# Mutating a nanobody against a NUDIX domain-containing protein

Target, a NUDIX domain-containing protein from Carnobacteriaceae: MNVILTNMCMIQDTYTKQVLVQNRVKTWTGLAFPGGHVEPFESMHDSVVREVKEETGLDISDVVLCGVKDYVDKKGNLQVVLCYKTSSFSGELVQNEQEGQVSWMNLEHLTLENTPRGFLDMLPLFLSKKTECHYTLNGEHILY

Starting nanobody, numbered sequentially along its chain: EVQLVESGGGLVQAGGSLRLSCVASGITLSTNSKAWYRQPPGNERDWVATIVDDVLLYADSVKGRFTVSRDNAKNTLYLQMNSLEPEDTATYYCWDSSFDIWGQGTLVTVSS

Predicted structure:
Amino acid sequence: MNVILTNMCMIQDTYTKQVLVQNRVKTWTGLAFPGGHVEPFESMHDSVVREVKEETGLDISDVVLCGVKDYVDKKGNLQVVLCYKTSSFSGELVQNEQEGQVSWMNLEHLTLENTPRGFLDMLPLFLSKKTECHYTLNGEHILY
Amino acid sequence: EVQLVESGGGLVQAGGSLRLSCVASGITLSTNSKAWYRQPPGNERDWVATIVDDVLLYADSVKGRFTVSRDNAKNTLYLQMNSLEPEDTATYYCWDSSFDIWGQGTLVTVSS
Repeated sequence: MNVILTNMCMIQDTYTKQVLVQNRVKTWTGLAFPGGHVEPFESMHDSVVREVKEETGLDISDVVLCGVKDYVDKKGNLQVVLCYKTSSFSGELVQNEQEGQVSWMNLEHLTLENTPRGFLDMLPLFLSKKTECHYTLNGEHILY
Repeated sequence: EVQLVESGGGLVQAGGSLRLSCVASGITLSTNSKAWYRQPPGNERDWVATIVDDVLLYADSVKGRFTVSRDNAKNTLYLQMNSLEPEDTATYYCWDSSFDIWGQGTLVTVSS
């Protein structure tokens, strides 16, 4: 069984209270937080900083690991999604057409219709006190 | 058999209040996303509110007037609707993300 590490980061502008979202256009389509794969020889922290820079153009700092989502995928791999949050960023947005356009939006405008399946179930990891989201074969999201 | 059953609808005067219930059977209400939707007569379903654990999101049209809550001991999701307006007239549905299932709906009519 392989273990696959990925990440995503909620970046919040403390002045406007908006969050940065990416309109993903491939298989997990809809508005979600930026992120990607952890590569060999980089720390989990450096991976999320690199992915945000690559996908959005922003330099982020003071990132906090706030939770994990875990599940076994269709190929039998253990998927672990490392969830980070920060309000410390600089630079200007640069659009990435391959991964999807990025924009600031109010968190309340994230709906069941405009987000990928399962994304809203992860929100307590970023916004509340829960630190693990386990996704079962039956489609249940269990928060610890 | 997995079911969601809405209740609590009825006729109410503008400015009034109602509390809708959604009782789950065949499943335990979990921390998965749950939502209220409404379908005004002759229109498509509109999103009203979402609850996931302790995170609450509301449509702009209902903020400050509607509140979602749950009672895990009764396996029940609630929608408290205050300061009702004629535009709130609709059939209200609950939804659960676990199995992408819907209830049968409960009609709310708000008279002027």

All structures and outcomes here are model-based predictions, untested by experiment.

## Candidate 1

Problem: Which way does predicted affinity move from the starting nanobody when CDR1 serine 33 becomes alanine?

Solution: Upward. Ala33 gives up serine's side-chain hydrogen bond to target Asp121 but keeps the backbone one, so the hydroxyl appears dispensable. This candidate becomes the reference, the best design so far.

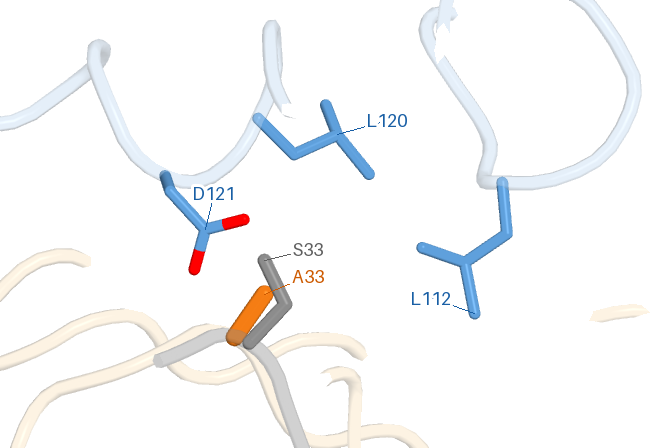
Serine 33 to alanine near target Leu120 and Asp121, with the old side chain gray, the new one orange and target residues blue. Here and below, any dashes link polar atoms that lie close in one sampled model; a bond that most other predictions lack is treated as absent in the text.

## Candidate 2

Problem: True or false: mutating leucine 57 to glutamine and tyrosine 58 to phenylalanine, both in CDR2, favors predicted binding over the reference.

Solution: False; it strongly disfavors it. Leu57 rests against target Glu108, which Tyr58 only grazes. The candidate has no reliable pose, and the two mutations' effects cannot be separated.

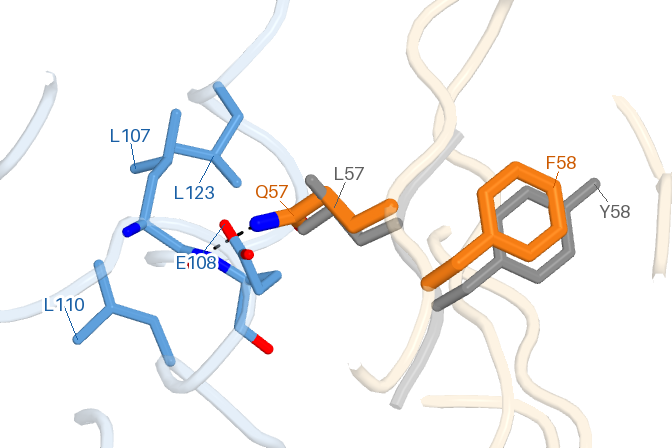
Leucine 57 to glutamine and tyrosine 58 to phenylalanine, near target Leu107 and Glu108.

## Candidate 3

Problem: Gain, loss or no change in predicted binding from leucine 57 to histidine?

Solution: A large loss. No dependable pose emerges. Target leucines surround this spot beside Glu108, so a polar ring may suit it poorly.

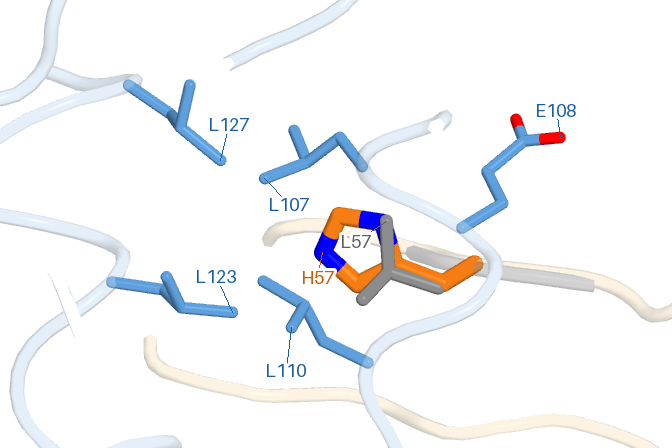
Leucine 57 to histidine, laid onto the reference pose near target Glu108, Leu123 and Leu127.

## Candidate 4

Problem: Claim: mutating alanine 33 to phenylalanine gives a better predicted binder. Agree or disagree?

Solution: Disagree; it is far worse, with no convincing placement. The backbone of Ala33 bonds to target Asp121, and such a close approach probably leaves no room for a ring.

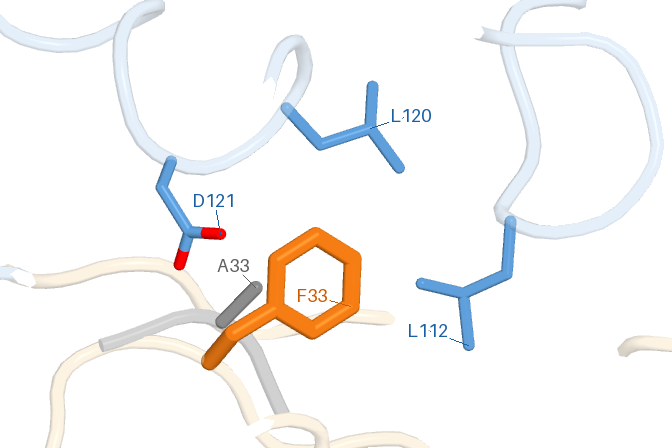
Alanine 33 to phenylalanine, near target Leu112, Leu120 and Asp121.

## Candidate 5

Problem: Does mutating CDR1 asparagine 32 to aspartate tend to improve or spoil predicted binding?

Solution: It spoils it badly. Asn32 only brushes target Asp121 and His141 in this reference, and the candidate's pose is uncertain. Repulsion from Asp121 is one possible cause.

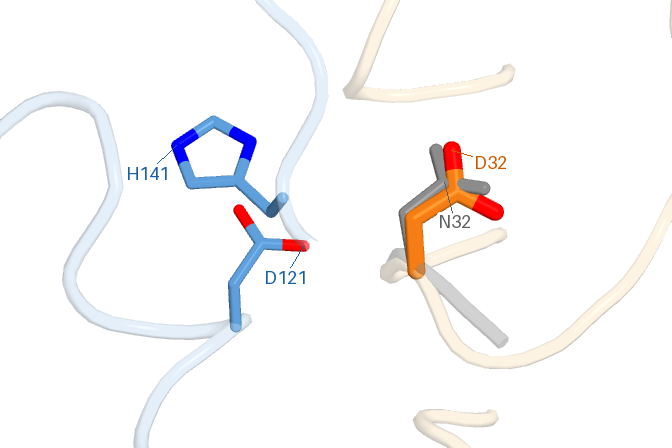
Asparagine 32 to aspartate, near target Asp121 and His141.

## Candidate 6

Problem: Evaluate valine 55 to asparagine in CDR2 with serine 97 to glycine in CDR3: better, worse or equivalent predicted binder?

Solution: Much worse, with no trustworthy pose. Val55 covers the target's nonpolar Pro124 and Leu127, while Ser97 hydrogen-bonds to target Asp121. Losing either contact could be responsible.

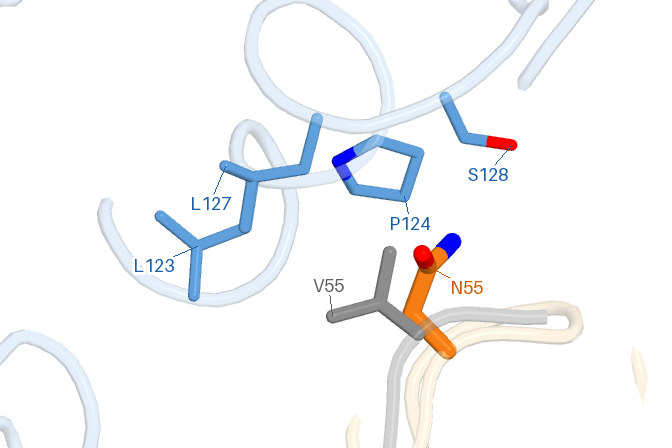
Valine 55 to asparagine, laid onto the reference pose near target Pro124 and Leu127.

## Candidate 7

Problem: Which way does predicted affinity move with CDR1 threonine 31 to asparagine?

Solution: Upward. Asn31 keeps threonine's contact with target Leu143 and adds a hydrogen bond to its backbone, plausibly because the amide reaches farther. Binder Ala33 also settles against target Leu120 and Asp121, and framework Tyr37 bonds to the backbone of target Leu112. This becomes the reference.

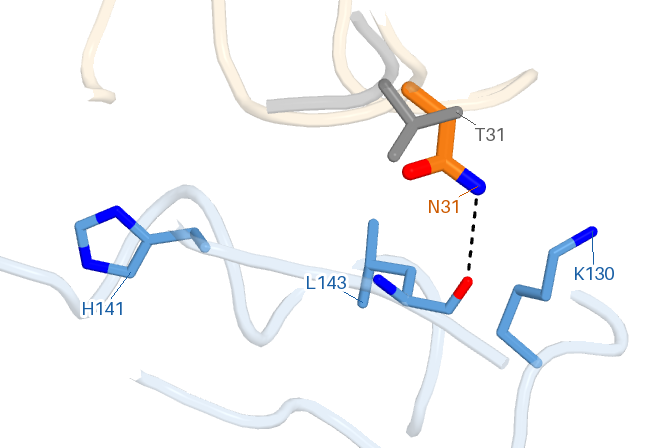
Threonine 31 to asparagine, near target His141 and Leu143.

## Candidate 8

Problem: True or false: serine 97 to aspartate favors predicted binding.

Solution: False; it strongly disfavors it. Asp97 touches target Leu112 but replaces serine's hydrogen bond to target Asp121 with a nearby like charge, apparently uncompensated here. The new contacts of binder Asn31 and Ala33 also disappear.

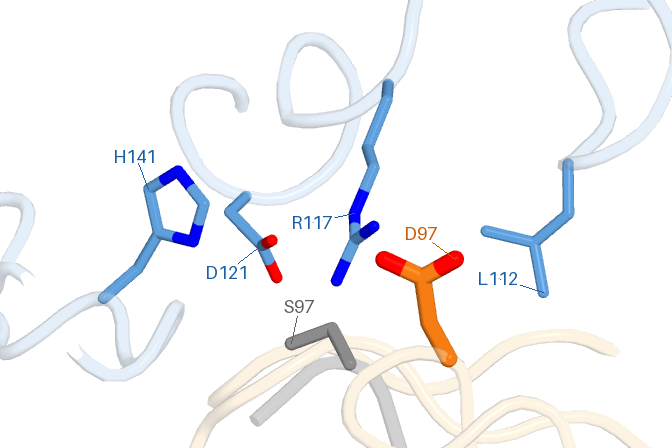
Serine 97 to aspartate, near target Leu112, Arg117 and Asp121.

## Candidate 9

Problem: Gain, loss or no change in predicted binding from serine 98 to arginine with aspartate 100 to glutamate, both in CDR3?

Solution: A gain. Ser98 touches target Glu140 and bonds to the backbone of His141. Arg98 instead forms a salt bridge with Glu140, lies along Gly139 and hydrogen-bonds to Asn138. Glu100 preserves aspartate's salt bridge to target Arg117. In CDR1, Asn32 gains a bond to the target's Gly139 backbone, though Asn31 loses its bond to Leu143. Neither mutation is isolated, and both enter the reference.

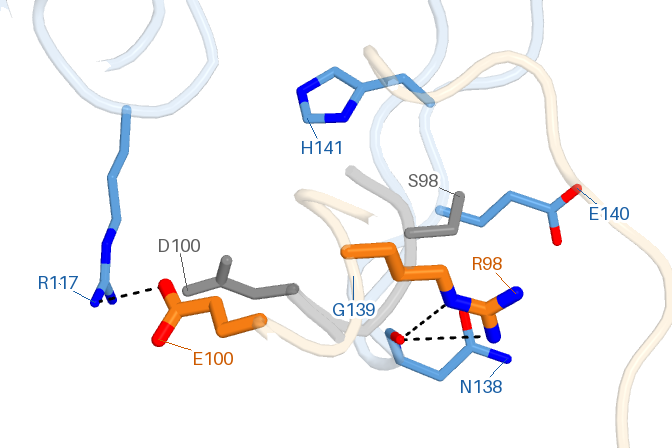
Serine 98 to arginine and aspartate 100 to glutamate, near target Arg117, Asn138 and Glu140.

## Candidate 10

Problem: Claim: leucine 57 to phenylalanine gives a better predicted binder. Agree or disagree?

Solution: Disagree; it is worse. Phe57 reaches beyond target Glu108 to Leu107, Leu123 and Leu127, but binder Val55 loses contact with Leu123 and framework Lys63 stops packing against Glu108. The ring may displace its neighbors, suggesting that size matters here as well as nonpolar character.

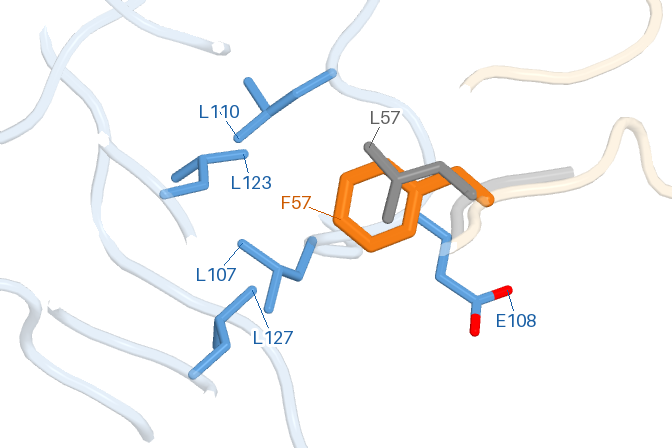
Leucine 57 to phenylalanine, near target Leu107, Glu108, Leu123 and Leu127.

## Candidate 11

Problem: Does CDR2 aspartate 54 to asparagine tend to improve or spoil predicted binding?

Solution: It spoils it severely. Both side chains hydrogen-bond to target Ser128, so that contact does not explain the drop. Neighboring binder Asp53 loses its salt bridge to target Lys130, hinting that the charge helps position the loop.

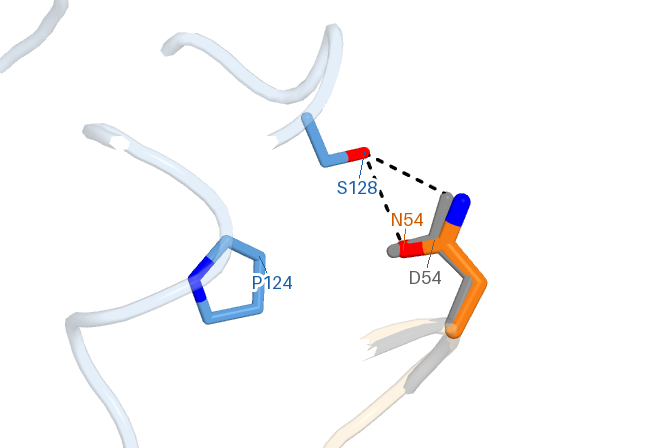
Aspartate 54 to asparagine, near target Pro124 and Ser128.

## Candidate 12

Problem: Evaluate leucine 57 to glutamine with glutamate 100 to proline: better, worse or equivalent predicted binder?

Solution: Far worse, and the pose is unresolved. Glutamine puts a polar group where Leu57 meets target Glu108, and proline cannot supply the salt bridge to target Arg117. Either may contribute.

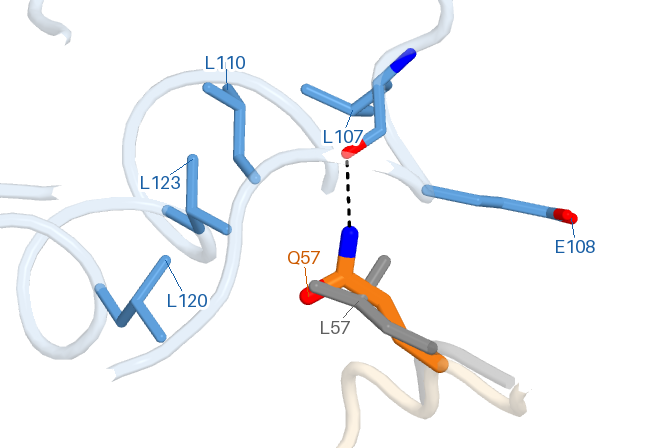
Leucine 57 to glutamine, near target Leu107, Glu108 and Leu123.

## Candidate 13

Problem: Which way does predicted affinity move with CDR2 leucine 56 to alanine plus serine 97 to aspartate?

Solution: Upward. Position 56 only skims target Glu108 before and after. Asp97 keeps serine's contact with target Leu112 and remains near Asp121, but gains a salt bridge and a backbone hydrogen bond to Arg117. Binder Asn31 also recovers its bond to target Leu143.

Unlike in candidate 8, the charge has a partner, which may offset the repulsion. Ala56 or the Arg98 and Glu100 now present could account for the difference. Both mutations enter the reference.

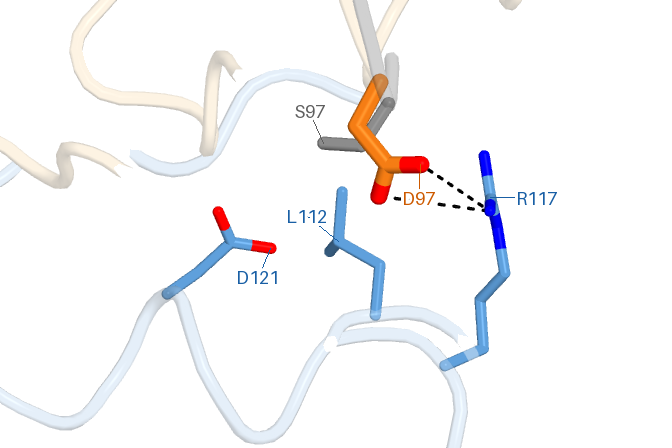
Serine 97 to aspartate, near target Leu112, Arg117 and Asp121.

## Candidate 14

Problem: True or false: asparagine 32 to leucine favors predicted binding.

Solution: False; it strongly disfavors it. Asn32 hydrogen-bonds to the target backbone at Gly139 and His141, whereas Leu32 merely leans on Asp121 and His141. Binder Asp97 also loses its salt bridge. Since aspartate fares badly too, the position seems to need a neutral amide that can donate hydrogen bonds.

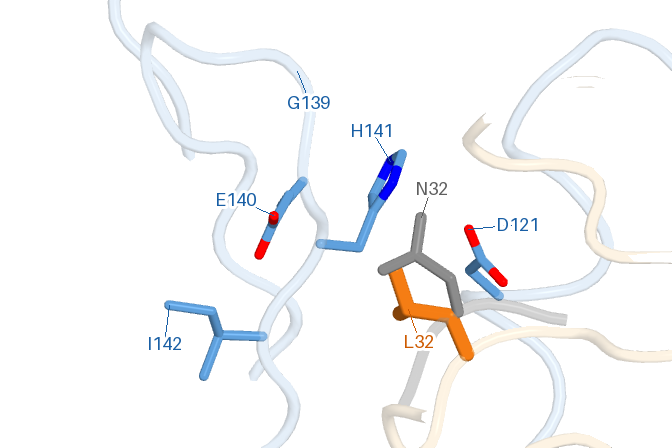
Asparagine 32 to leucine, near target Asp121, Gly139 and His141.

## Candidate 15

Problem: Gain, loss or no change in predicted binding from aspartate 97 to tyrosine?

Solution: A large loss. Tyr97 contacts target Leu112, Arg117 and Gly118 and bonds to the Gly118 backbone, but forfeits the salt bridge. Binder Asn31 and Asn32 also lose hydrogen bonds to the target's strand, suggesting that the bulky ring shifts CDR1.

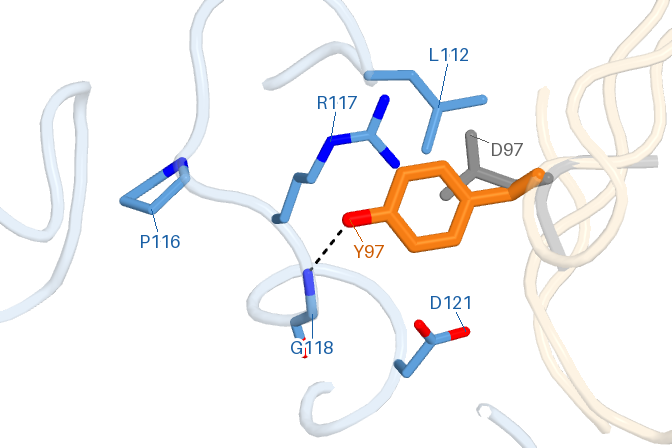
Aspartate 97 to tyrosine, near target Leu112, Arg117 and Gly118.

## Candidate 16

Problem: Claim: CDR1 serine 30 to arginine with leucine 57 to glycine gives a better predicted binder. Agree or disagree?

Solution: Disagree; it is much worse and has no credible pose. Arginine might crowd the spot where Ser30 meets target Glu140, and glycine removes the side chain resting on target Glu108. Their effects cannot be told apart.

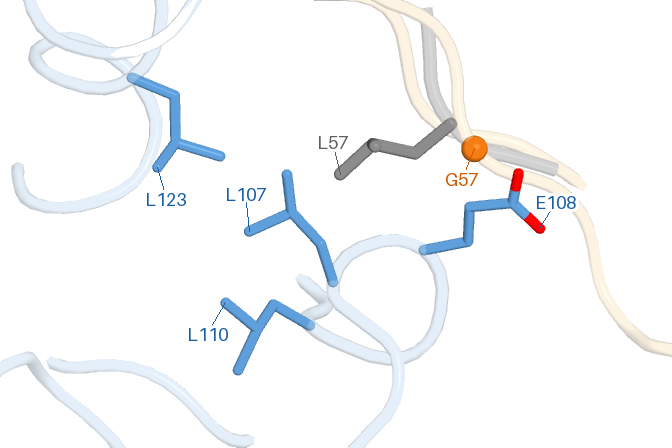
Leucine 57 to glycine, near target Leu107, Glu108 and Leu123.

## What the predictions favor

The best design is candidate 13, carrying Asn31, Ala33, Ala56, Asp97, Arg98 and Glu100. It is predicted to bind far better than the start, with a confidently modelled interface.

Final sequence: EVQLVESGGGLVQAGGSLRLSCVASGITLSNNAKAWYRQPPGNERDWVATIVDDVALYADSVKGRFTVSRDNAKNTLYLQMNSLEPEDTATYYCWDDRFEIWGQGTLVTVSS

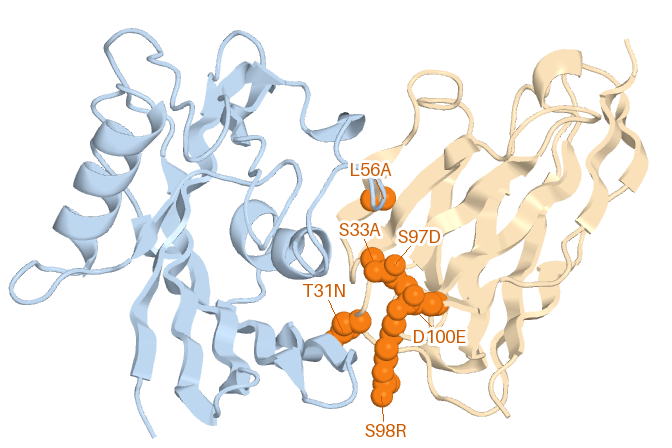
The final complex, with the target pale blue, the binder pale orange and side chains that differ from the start as orange spheres.

In CDR1, the predictions favor asparagines at 31 and 32, which bond to the backbone of the target's Gly139 to Leu143 strand, and a small alanine at 33 beside target Asp121.

In CDR2, the favored design keeps nonpolar Val52 and Val55 against the target helix around Pro124, acidic Asp53 and Asp54 toward target Lys130 and Ser128, and Leu57 against target Glu108. Framework Tyr37, Trp47, Asp60 and Lys63, never varied, contact the target between Glu108 and Glu113.

In CDR3, the predictions favor complementary charges: Arg98 facing target Glu140, and Glu100 and Asp97 facing target Arg117. Asp97 appears useful only where it forms that salt bridge.

The predictions argue against large rings at binder positions 33 and 97, replacing Asn32, neutralizing Asp54, and changing Leu57, where every candidate with a substitution falls behind its reference.